Shaping a minibinder for the Paraglomus protein 9364_t:CDS:1

The binder covers a surface of loops and helices on the target, 9364_t:CDS:1 from Paraglomus, where tryptophans and prolines lie among charged side chains. All structures here, and all verdicts on binding, are computed rather than measured.

Target sequence: MSVGSVCPLIDDLLFIKGTPTVLGEVPQAGEKRIYVVEFWASWCWPCRESIPHLSELGEKYKNRGVTVVGVTREKDYDKVKQFVAEMGDKMSYNVAIDVNLAAREALYVPSNAPGIPKAFVLVNNVVFWHGHPVDDDIEAEIIKAIETN

Starting binder, 69 residues: QPPLYYSYEAENQEYNDFGMFLDYYLYKLERFRRRARERGSLSEEDRREFEEMQREFERVLREYLEKLR

Here is the predicted structure of the unmutated complex.
């Protein structure tokens, strides 16, 4: 999946924290929404570093049209909920379980991701950037997305 | 240093908590060492990151040692 690819509709995520969010909607005229989507897991140690970083960015840019969504494919929902509760304010964005693997098929697999953590910046339904949420400079990409028409 | 990635494809990956944690800890130490060498000094942010790493290591090590009892 290259930058500029269209993210198909993803409307079946099971949200366990925050506001239920639909990804991949075709934008209406003049609409600009920025999504930061992170693929993670509760057993992923490097994700423990990226999660509070994305929480800080979500708070910093929430009034600039930026919505952060974390998705996991884990099937032990109670364990996932417990992890999210334990993280508390360190994981302050919208968190969902990809129960039908739609986000995986739409974003993760086509990107040839080497693993998690893996993040995407979408402008409406278009992939603006993807990479590592800590080792790459995702904040710079969020700012670029905000400033690009 | 290449990023540390964990596989996303395992639905219920059984984690070797301490071994995989050690890989993560060593990865973070190498990143810290590289920054220190490149800059010649440590920032306040670097110091705070290091202190958090130490607390995390102590907590995880304590949990592992309890399992051995």
């Amino acid at each position: 999946m290259s930058v500029g690819s269209v993210c198909p509709l993803i409307d079946d995520l099971l949200f366990i924290k925050g506001t239920p969010t639909v990804l991949g909607e075709v934008p209406q005229a003049g609409e600009k929404r920025i999504y930061v989507v992170e693929f993670w897991a509760s057993w992923c140690w490097p994700c423990r570093e990226s999660i509070p970083h994305l929480s800080e960015l979500g708070e910093k840019y929430k009034n600039r049209g930026v919505t952060v969504v974390g998705v996991t494919r884990e099937k032990d929902y109670d364990k996932v909920k417990q992890f999210v509760a334990e993280m508390g304010d360190k994981m302050s964005y919208n968190v969902a379980i990809d129960v039908n693997l739609a986000a995986r098929e739409a974003l993760y697999v086509p990107s040839n991701a080497p693993g998690i953590p893996k993040a995407f910046v979408l402008v409406n339904n278009v992939v603006f950037w993807h990479g590592h949420p800590v080792d790459d400079d995702i904040e710079a990409e969020i700012i670029k997305a905000i400033e690009t028409n | 240093q290449p990023p540390l990635y964990y596989s996303y494809e395992a639905e219920n990956q059984e984690y070797n908590d301490f071994g995989m944690f050690l890989d993560y800890y060593l990865y973070k130490l190498e990143r810290f060492r590289r920054r220190a060498r490149e800059r010649g000094s440590l920032s306040e942010e670097d110091r705070r990151e290091f202190e958090e790493m130490q607390r995390e290591f102590e907590r995880v090590l304590r949990e592992y040692l309890e399992k051995l009892r």

Each variant mutates the working design, the best binder so far, and is compared with it.

1. Q: Binder Tyr6 lies across target Trp43, Cys44, Trp45 and Pro46, Gln13 touches Trp43, and Tyr24 covers Trp45 and Pro46. Do Tyr6 to Thr, Gln13 to Met and Tyr24 to Leu improve, impair or maintain binding? A: They likely impair it greatly. No reliable pose emerges. Losing both rings may uncover this hydrophobic ridge, though no single mutation can be blamed.

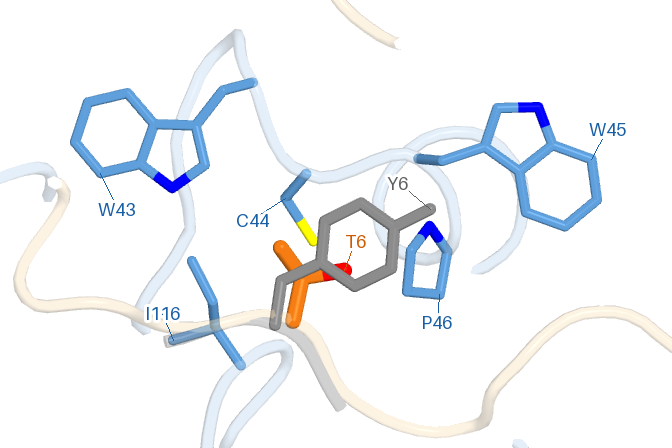
Tyr6 to Thr beside target Trp43 to Pro46 and Ile116, with the old side chain gray, the new orange and target residues blue. In every panel, a dashed line is a polar contact in that particular model; only those that persist from model to model count as bonds in the text.

2. Q: Asn12, in the binder's first helix, has no steady contact. How does Asn12 to Pro alter recognition? A: Predicted recognition improves, and this becomes the working design. Pro12 replaces Gln13 against target Trp43, and binder Glu9 and Glu11 gain hydrogen bonds. Proline probably stiffens the backbone while offering a nonpolar face to the tryptophan.

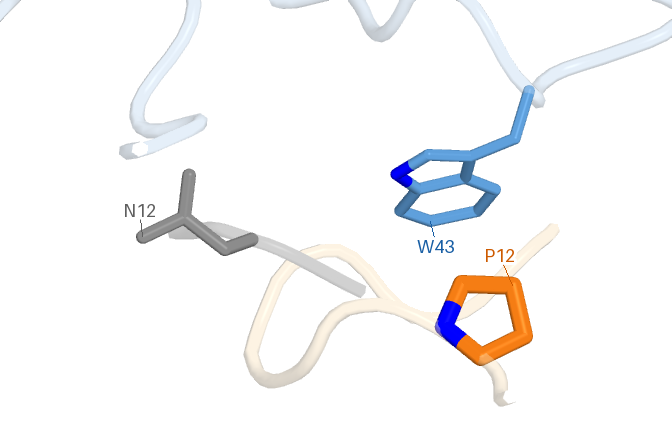
Asn12 to Pro beside target Trp43, with the old binder overlaid on the new pose.

3. Q: Tyr6 to Ile and Tyr24 to Ile replace the binder rings over the target's Trp43 to Pro46 ridge. Keep or toss? A: Toss; predicted binding worsens. Ile6 retains its backbone hydrogen bond to target Ile116 but loses both tryptophans, and Ile24 loses Pro46. Isoleucine seems to lack the rings' reach.

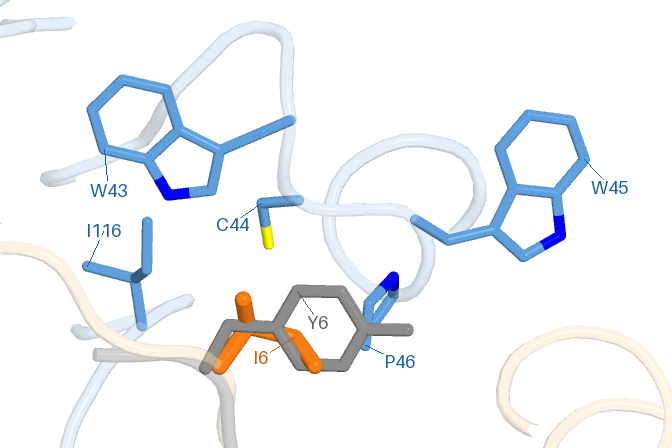
Tyr6 to Ile beside target Trp43 to Pro46 and Ile116.

4. Q: Glu56, in the binder's third helix, grazes target Trp45. Does Glu56 to Val improve, impair or maintain binding? A: It likely maintains it, and the working design stands. Val56 settles against Trp45, but this extra contact apparently adds little.

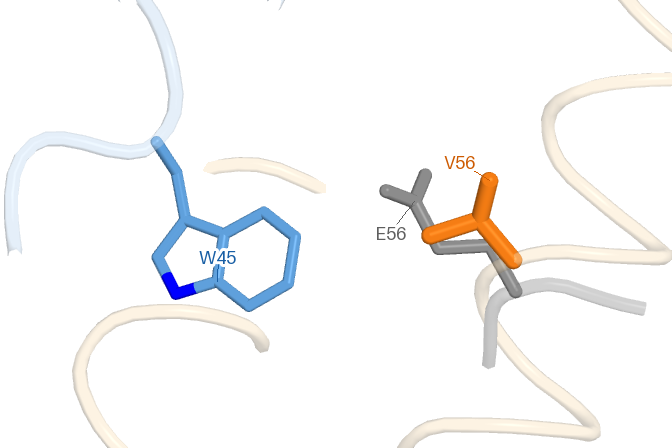
Glu56 to Val beside target Trp45.

5. Q: Binder Tyr8 nestles among target Phe39, Arg73, Arg104, Tyr108 and Ile116, while Tyr24 and Glu56 border Trp45. How do Tyr8 to Val, Tyr24 to Met and Glu56 to Met alter recognition? A: Predicted recognition worsens sharply, with no trustworthy pose. Valine may underfill the pocket, but the mutations cannot be separated.

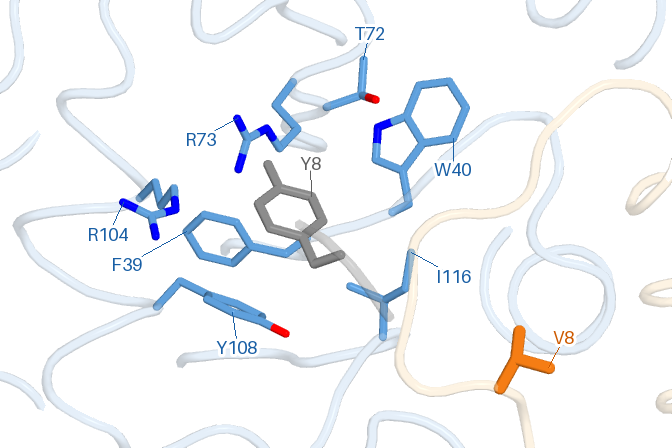
Tyr8 to Val, overlaid on the earlier design's pose, among target Phe39, Arg73, Arg104, Tyr108 and Ile116.

6. Q: Binder Ser7 brushes target Trp43 and Ile116, and Met20 rests on Trp43. Ser7 to Asn with Met20 to Tyr: keep or toss? A: Keep; predicted binding improves, and both carry forward. Asn7 only skims Trp43 and Tyr20 skims Trp45, while binder Glu9 takes over from Tyr8 against target Arg104. These contacts do not clearly explain the gain.

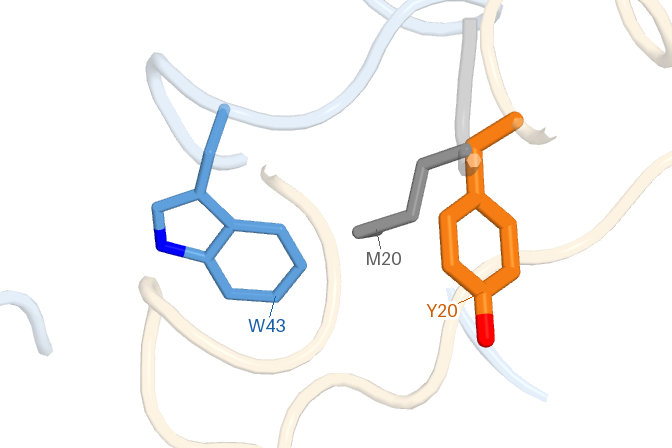
Met20 to Tyr beside target Trp43.

7. Q: Binder Tyr8 sits in its pocket, hydrogen bonded to the target's Arg73 backbone; Asn16 and Phe57 have no steady contacts. Do Tyr8 to Trp, Asn16 to Glu and Phe57 to Tyr improve, impair or maintain binding? A: They likely improve it, and all join the working design. Trp8 adds contacts with target Thr72 and Arg104 and bonds to the Trp40 backbone instead. The other two remain off the interface. A fuller pocket is plausible, though Trp8 is not tested alone.

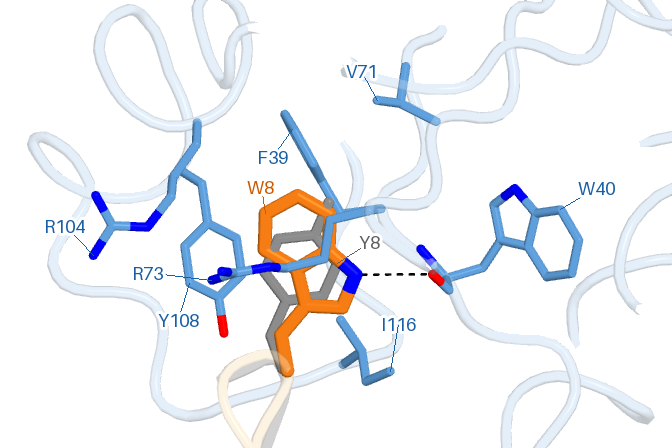
Tyr8 to Trp among target Phe39, Trp40, Val71, Arg73, Arg104, Tyr108 and Ile116.

8. Q: Binder Leu4 leans on target Pro46; Asp46 and Phe50, in the binder's third helix, lack steady contacts. How do Leu4 to Phe, Asp46 to Glu and Phe50 to Leu alter recognition? A: Predicted recognition worsens greatly. Phe4 keeps Pro46 and adds backbone hydrogen bonds with target His132 and Asp135. Binder Glu49 nears the target's own Glu49, so repulsion may contribute.

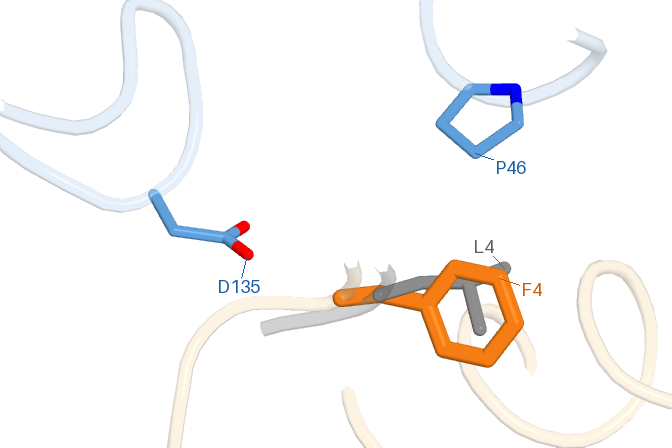
Leu4 to Phe beside target Pro46 and Asp135.

9. Q: Binder Glu9 forms salt bridges with target Arg73 and Arg104, Tyr20 grazes Trp45, and Arg31 pairs with target Glu49 and Asp135. Glu9 to Leu, Tyr20 to Leu and Arg31 to Asn: keep or toss? A: Toss; predicted binding is far weaker. Leu9 still touches Arg104, Leu20 skims the tryptophans, and Asn31 loses contact. The missing charges probably matter, despite substitute bridges from binder Glu11 and Lys28.

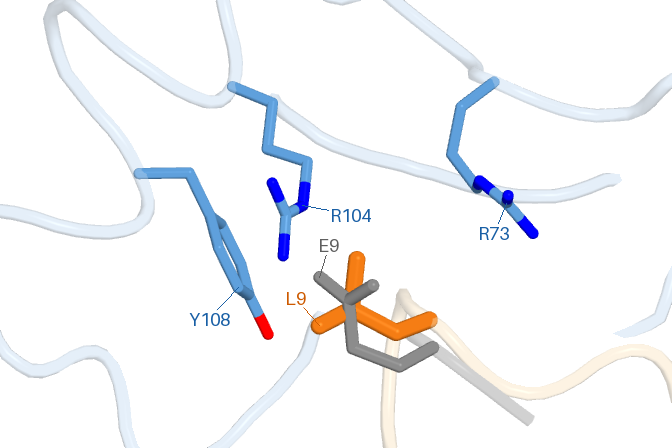
Glu9 to Leu beside target Arg73, Arg104 and Tyr108.

10. Q: Binder Tyr5 lies along target Pro114, Gly115, Ile116 and His132. Does Tyr5 to Asn improve, impair or maintain binding? A: It likely maintains it, so the working design stays. Asn5 holds Pro114 and Gly115, and binder Tyr6 picks up Ile116, suggesting this ring is dispensable.

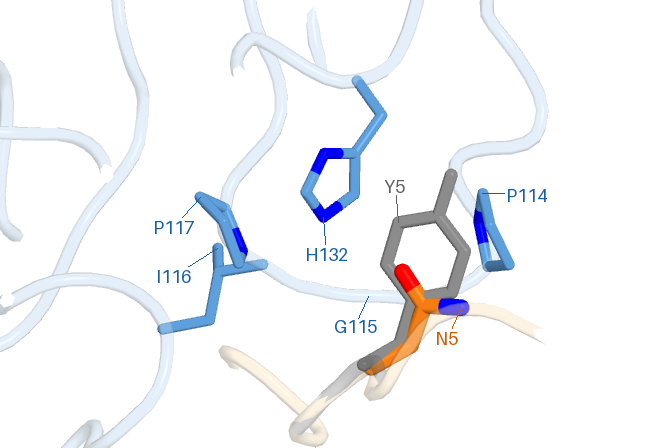
Tyr5 to Asn beside target Pro114 to Pro117 and His132.

11. Q: Ala10, in the binder's opening loop, just brushes target Trp43. How does Ala10 to Gly alter recognition? A: Predicted recognition worsens sharply. Gly10 makes no steady contact, and neighbouring Glu9 stops resting against target Arg104. Glycine's flexibility may loosen the loop.

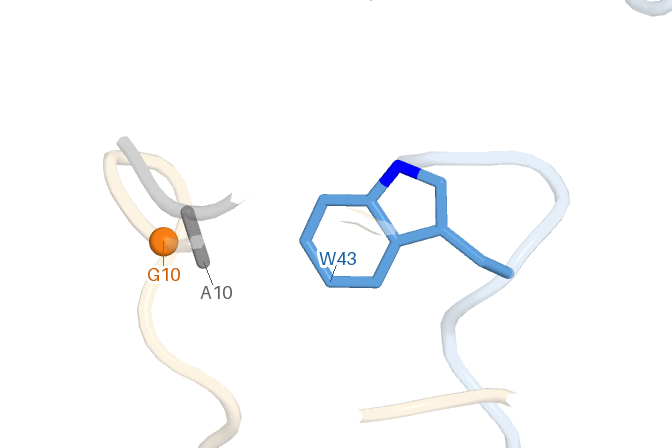
Ala10 to Gly beside target Trp43.

12. Q: Binder Leu4 rests against target Pro46. Leu4 to Phe alone: keep or toss? A: Toss; predicted binding worsens. Phe4 retains Pro46 and gains a backbone hydrogen bond with target His132, so the contacts leave the decline unexplained.

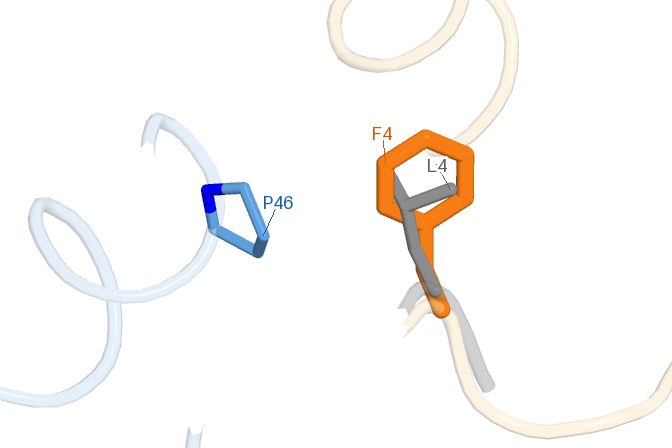
Leu4 to Phe beside target Pro46.

13. Q: Binder Gln13 and Gln54, both helical, have no steady contacts. Do Gln13 to Glu and Gln54 to Glu improve, impair or maintain binding? A: They likely maintain it, and neither is adopted. Both glutamates stay clear of the target, presumably why they matter little here.

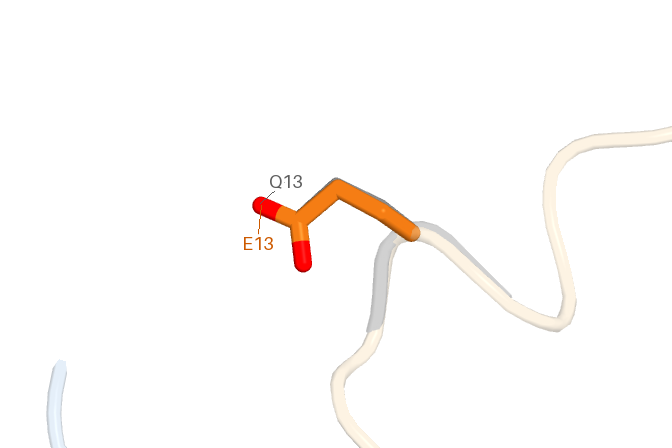
Gln13 to Glu, with no target residue near enough to draw.

14. Q: Binder Tyr6 spans target Trp43 to Pro46. How does Tyr6 to Thr alone alter recognition? A: Predicted recognition worsens. Thr6 keeps the backbone bond to target Ile116 but covers only Trp43. Binder Tyr20 gains contact with Trp45, apparently too little to replace the lost ring.

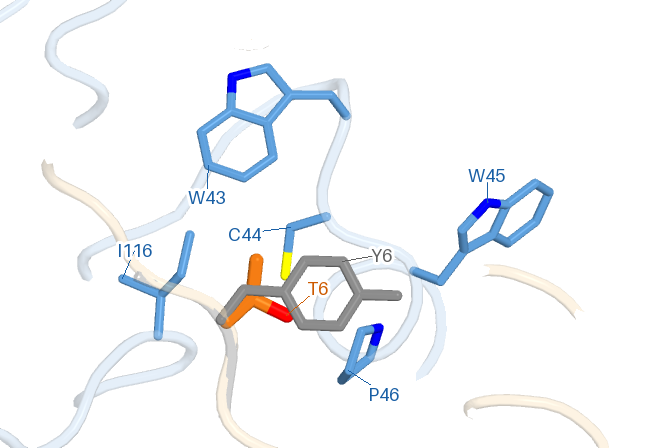
Tyr6 to Thr beside target Trp43 to Pro46 and Ile116.

15. Q: Binder Tyr6 and Tyr24 cover the same ridge, and Tyr15 touches target Trp43. Tyr6 to Met, Tyr15 to Trp and Tyr24 to Gln: keep or toss? A: Toss; predicted binding falls steeply, and no dependable pose appears. This fits a need for rings on the ridge, although Trp15 could also contribute.

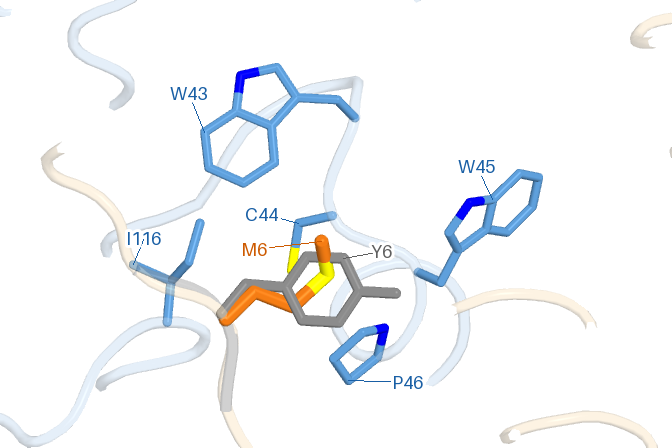
Tyr6 to Met beside target Trp43 to Pro46 and Ile116.

16. Q: Binder Asn7 lightly touches target Trp43. Does Asn7 to Tyr improve, impair or maintain binding? A: It likely impairs it greatly. Tyr7 only grazes Trp43 and Gly115, while binder Glu9 shifts its packing from Arg104 to Arg73 and Tyr15 leaves Trp43. The bulk may displace the loop.

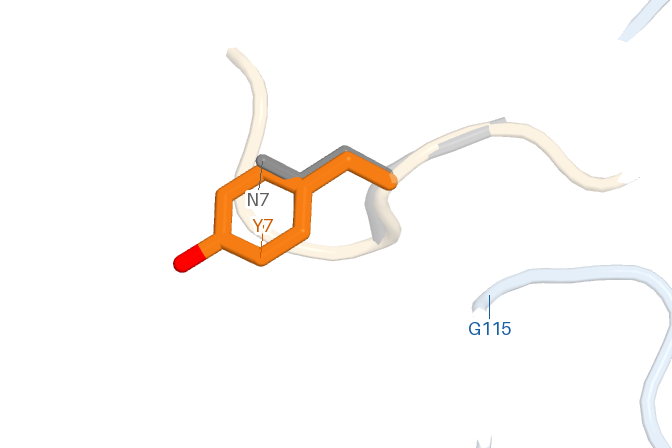
Asn7 to Tyr beside target Gly115.

17. Q: Binder Leu4 meets target Pro46, while Gln54 has no steady partner. How do Leu4 to Phe and Gln54 to Glu alter recognition? A: Predicted recognition worsens greatly. Phe4 again touches Pro46 and bonds to His132 through the backbone, and Glu54 stays away. The contacts do not show why the pair fares worse than Phe4 alone.

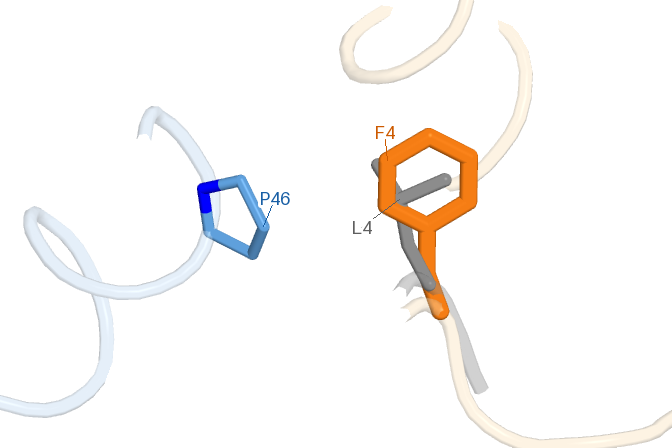
Leu4 to Phe beside target Pro46.

18. Q: Binder Glu9 bridges target Arg73 and Arg104, and Glu56 skims Trp45. Glu9 to Asp with Glu56 to Lys: keep or toss? A: Toss; predicted binding is much weaker. Asp9 keeps both salt bridges but no longer lies against Arg104, and Lys56 grazes target Trp45 and Arg48. Shorter reach or repulsion between positive charges could be responsible.

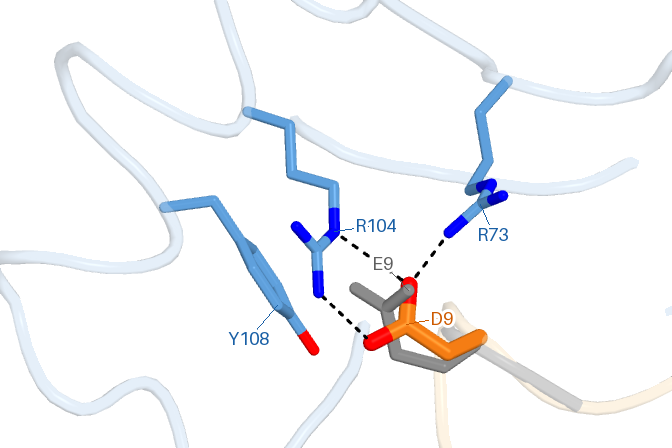
Glu9 to Asp beside target Arg73, Arg104 and Tyr108.

19. Q: Binder Leu4 touches target Pro46, and Tyr5 lines Pro114 to Ile116 and His132. Do Leu4 to Phe and Tyr5 to Lys improve, impair or maintain binding? A: They likely impair it greatly. Phe4 merely brushes Pro114, Lys5 loses contact, and binder Pro3 leaves target His132 and Asp135. The binder's tip seems to peel away.

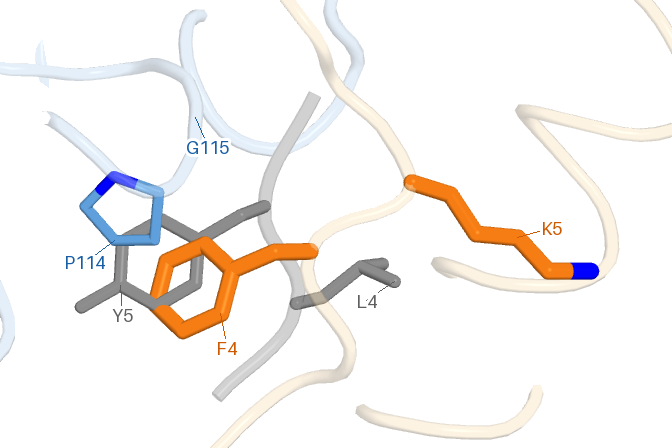
Tyr5 to Lys and Leu4 to Phe near target Pro114 and Gly115, with the old binder overlaid on the new pose.

The best design overall is variant 7, which carries Ser7 to Asn, Tyr8 to Trp, Asn12 to Pro, Asn16 to Glu, Met20 to Tyr and Phe57 to Tyr. It has a confidently modelled interface and is predicted to bind far better than the start.

Final binder: QPPLYYNWEAEPQEYEDFGYFLDYYLYKLERFRRRARERGSLSEEDRREFEEMQREYERVLREYLEKLR

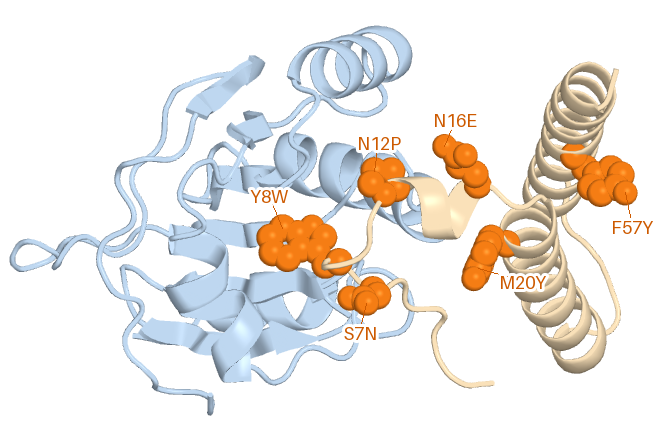
The final complex, with the target pale blue, the binder pale orange and side chains that differ from the start as orange spheres.

For this target, the predictions favor a well-anchored opening loop. Binder position 6 suits a tyrosine across the target's Trp43 to Pro46 ridge, with its backbone bonded to Ile116, and position 8 suits a large aromatic in the pocket by target Phe39 and Tyr108. Proline at 12 helps against Trp43. On less direct evidence, the predictions also favor binder Tyr24 over target Trp45 and Pro46, Glu9 facing the target's Arg73 and Arg104, and Arg31 facing its Glu49 and Asp135. Position 5 tolerates asparagine, and 56 valine. They argue against phenylalanine at 4, smaller side chains at 6, a bulky ring at 7 and glycine at 10.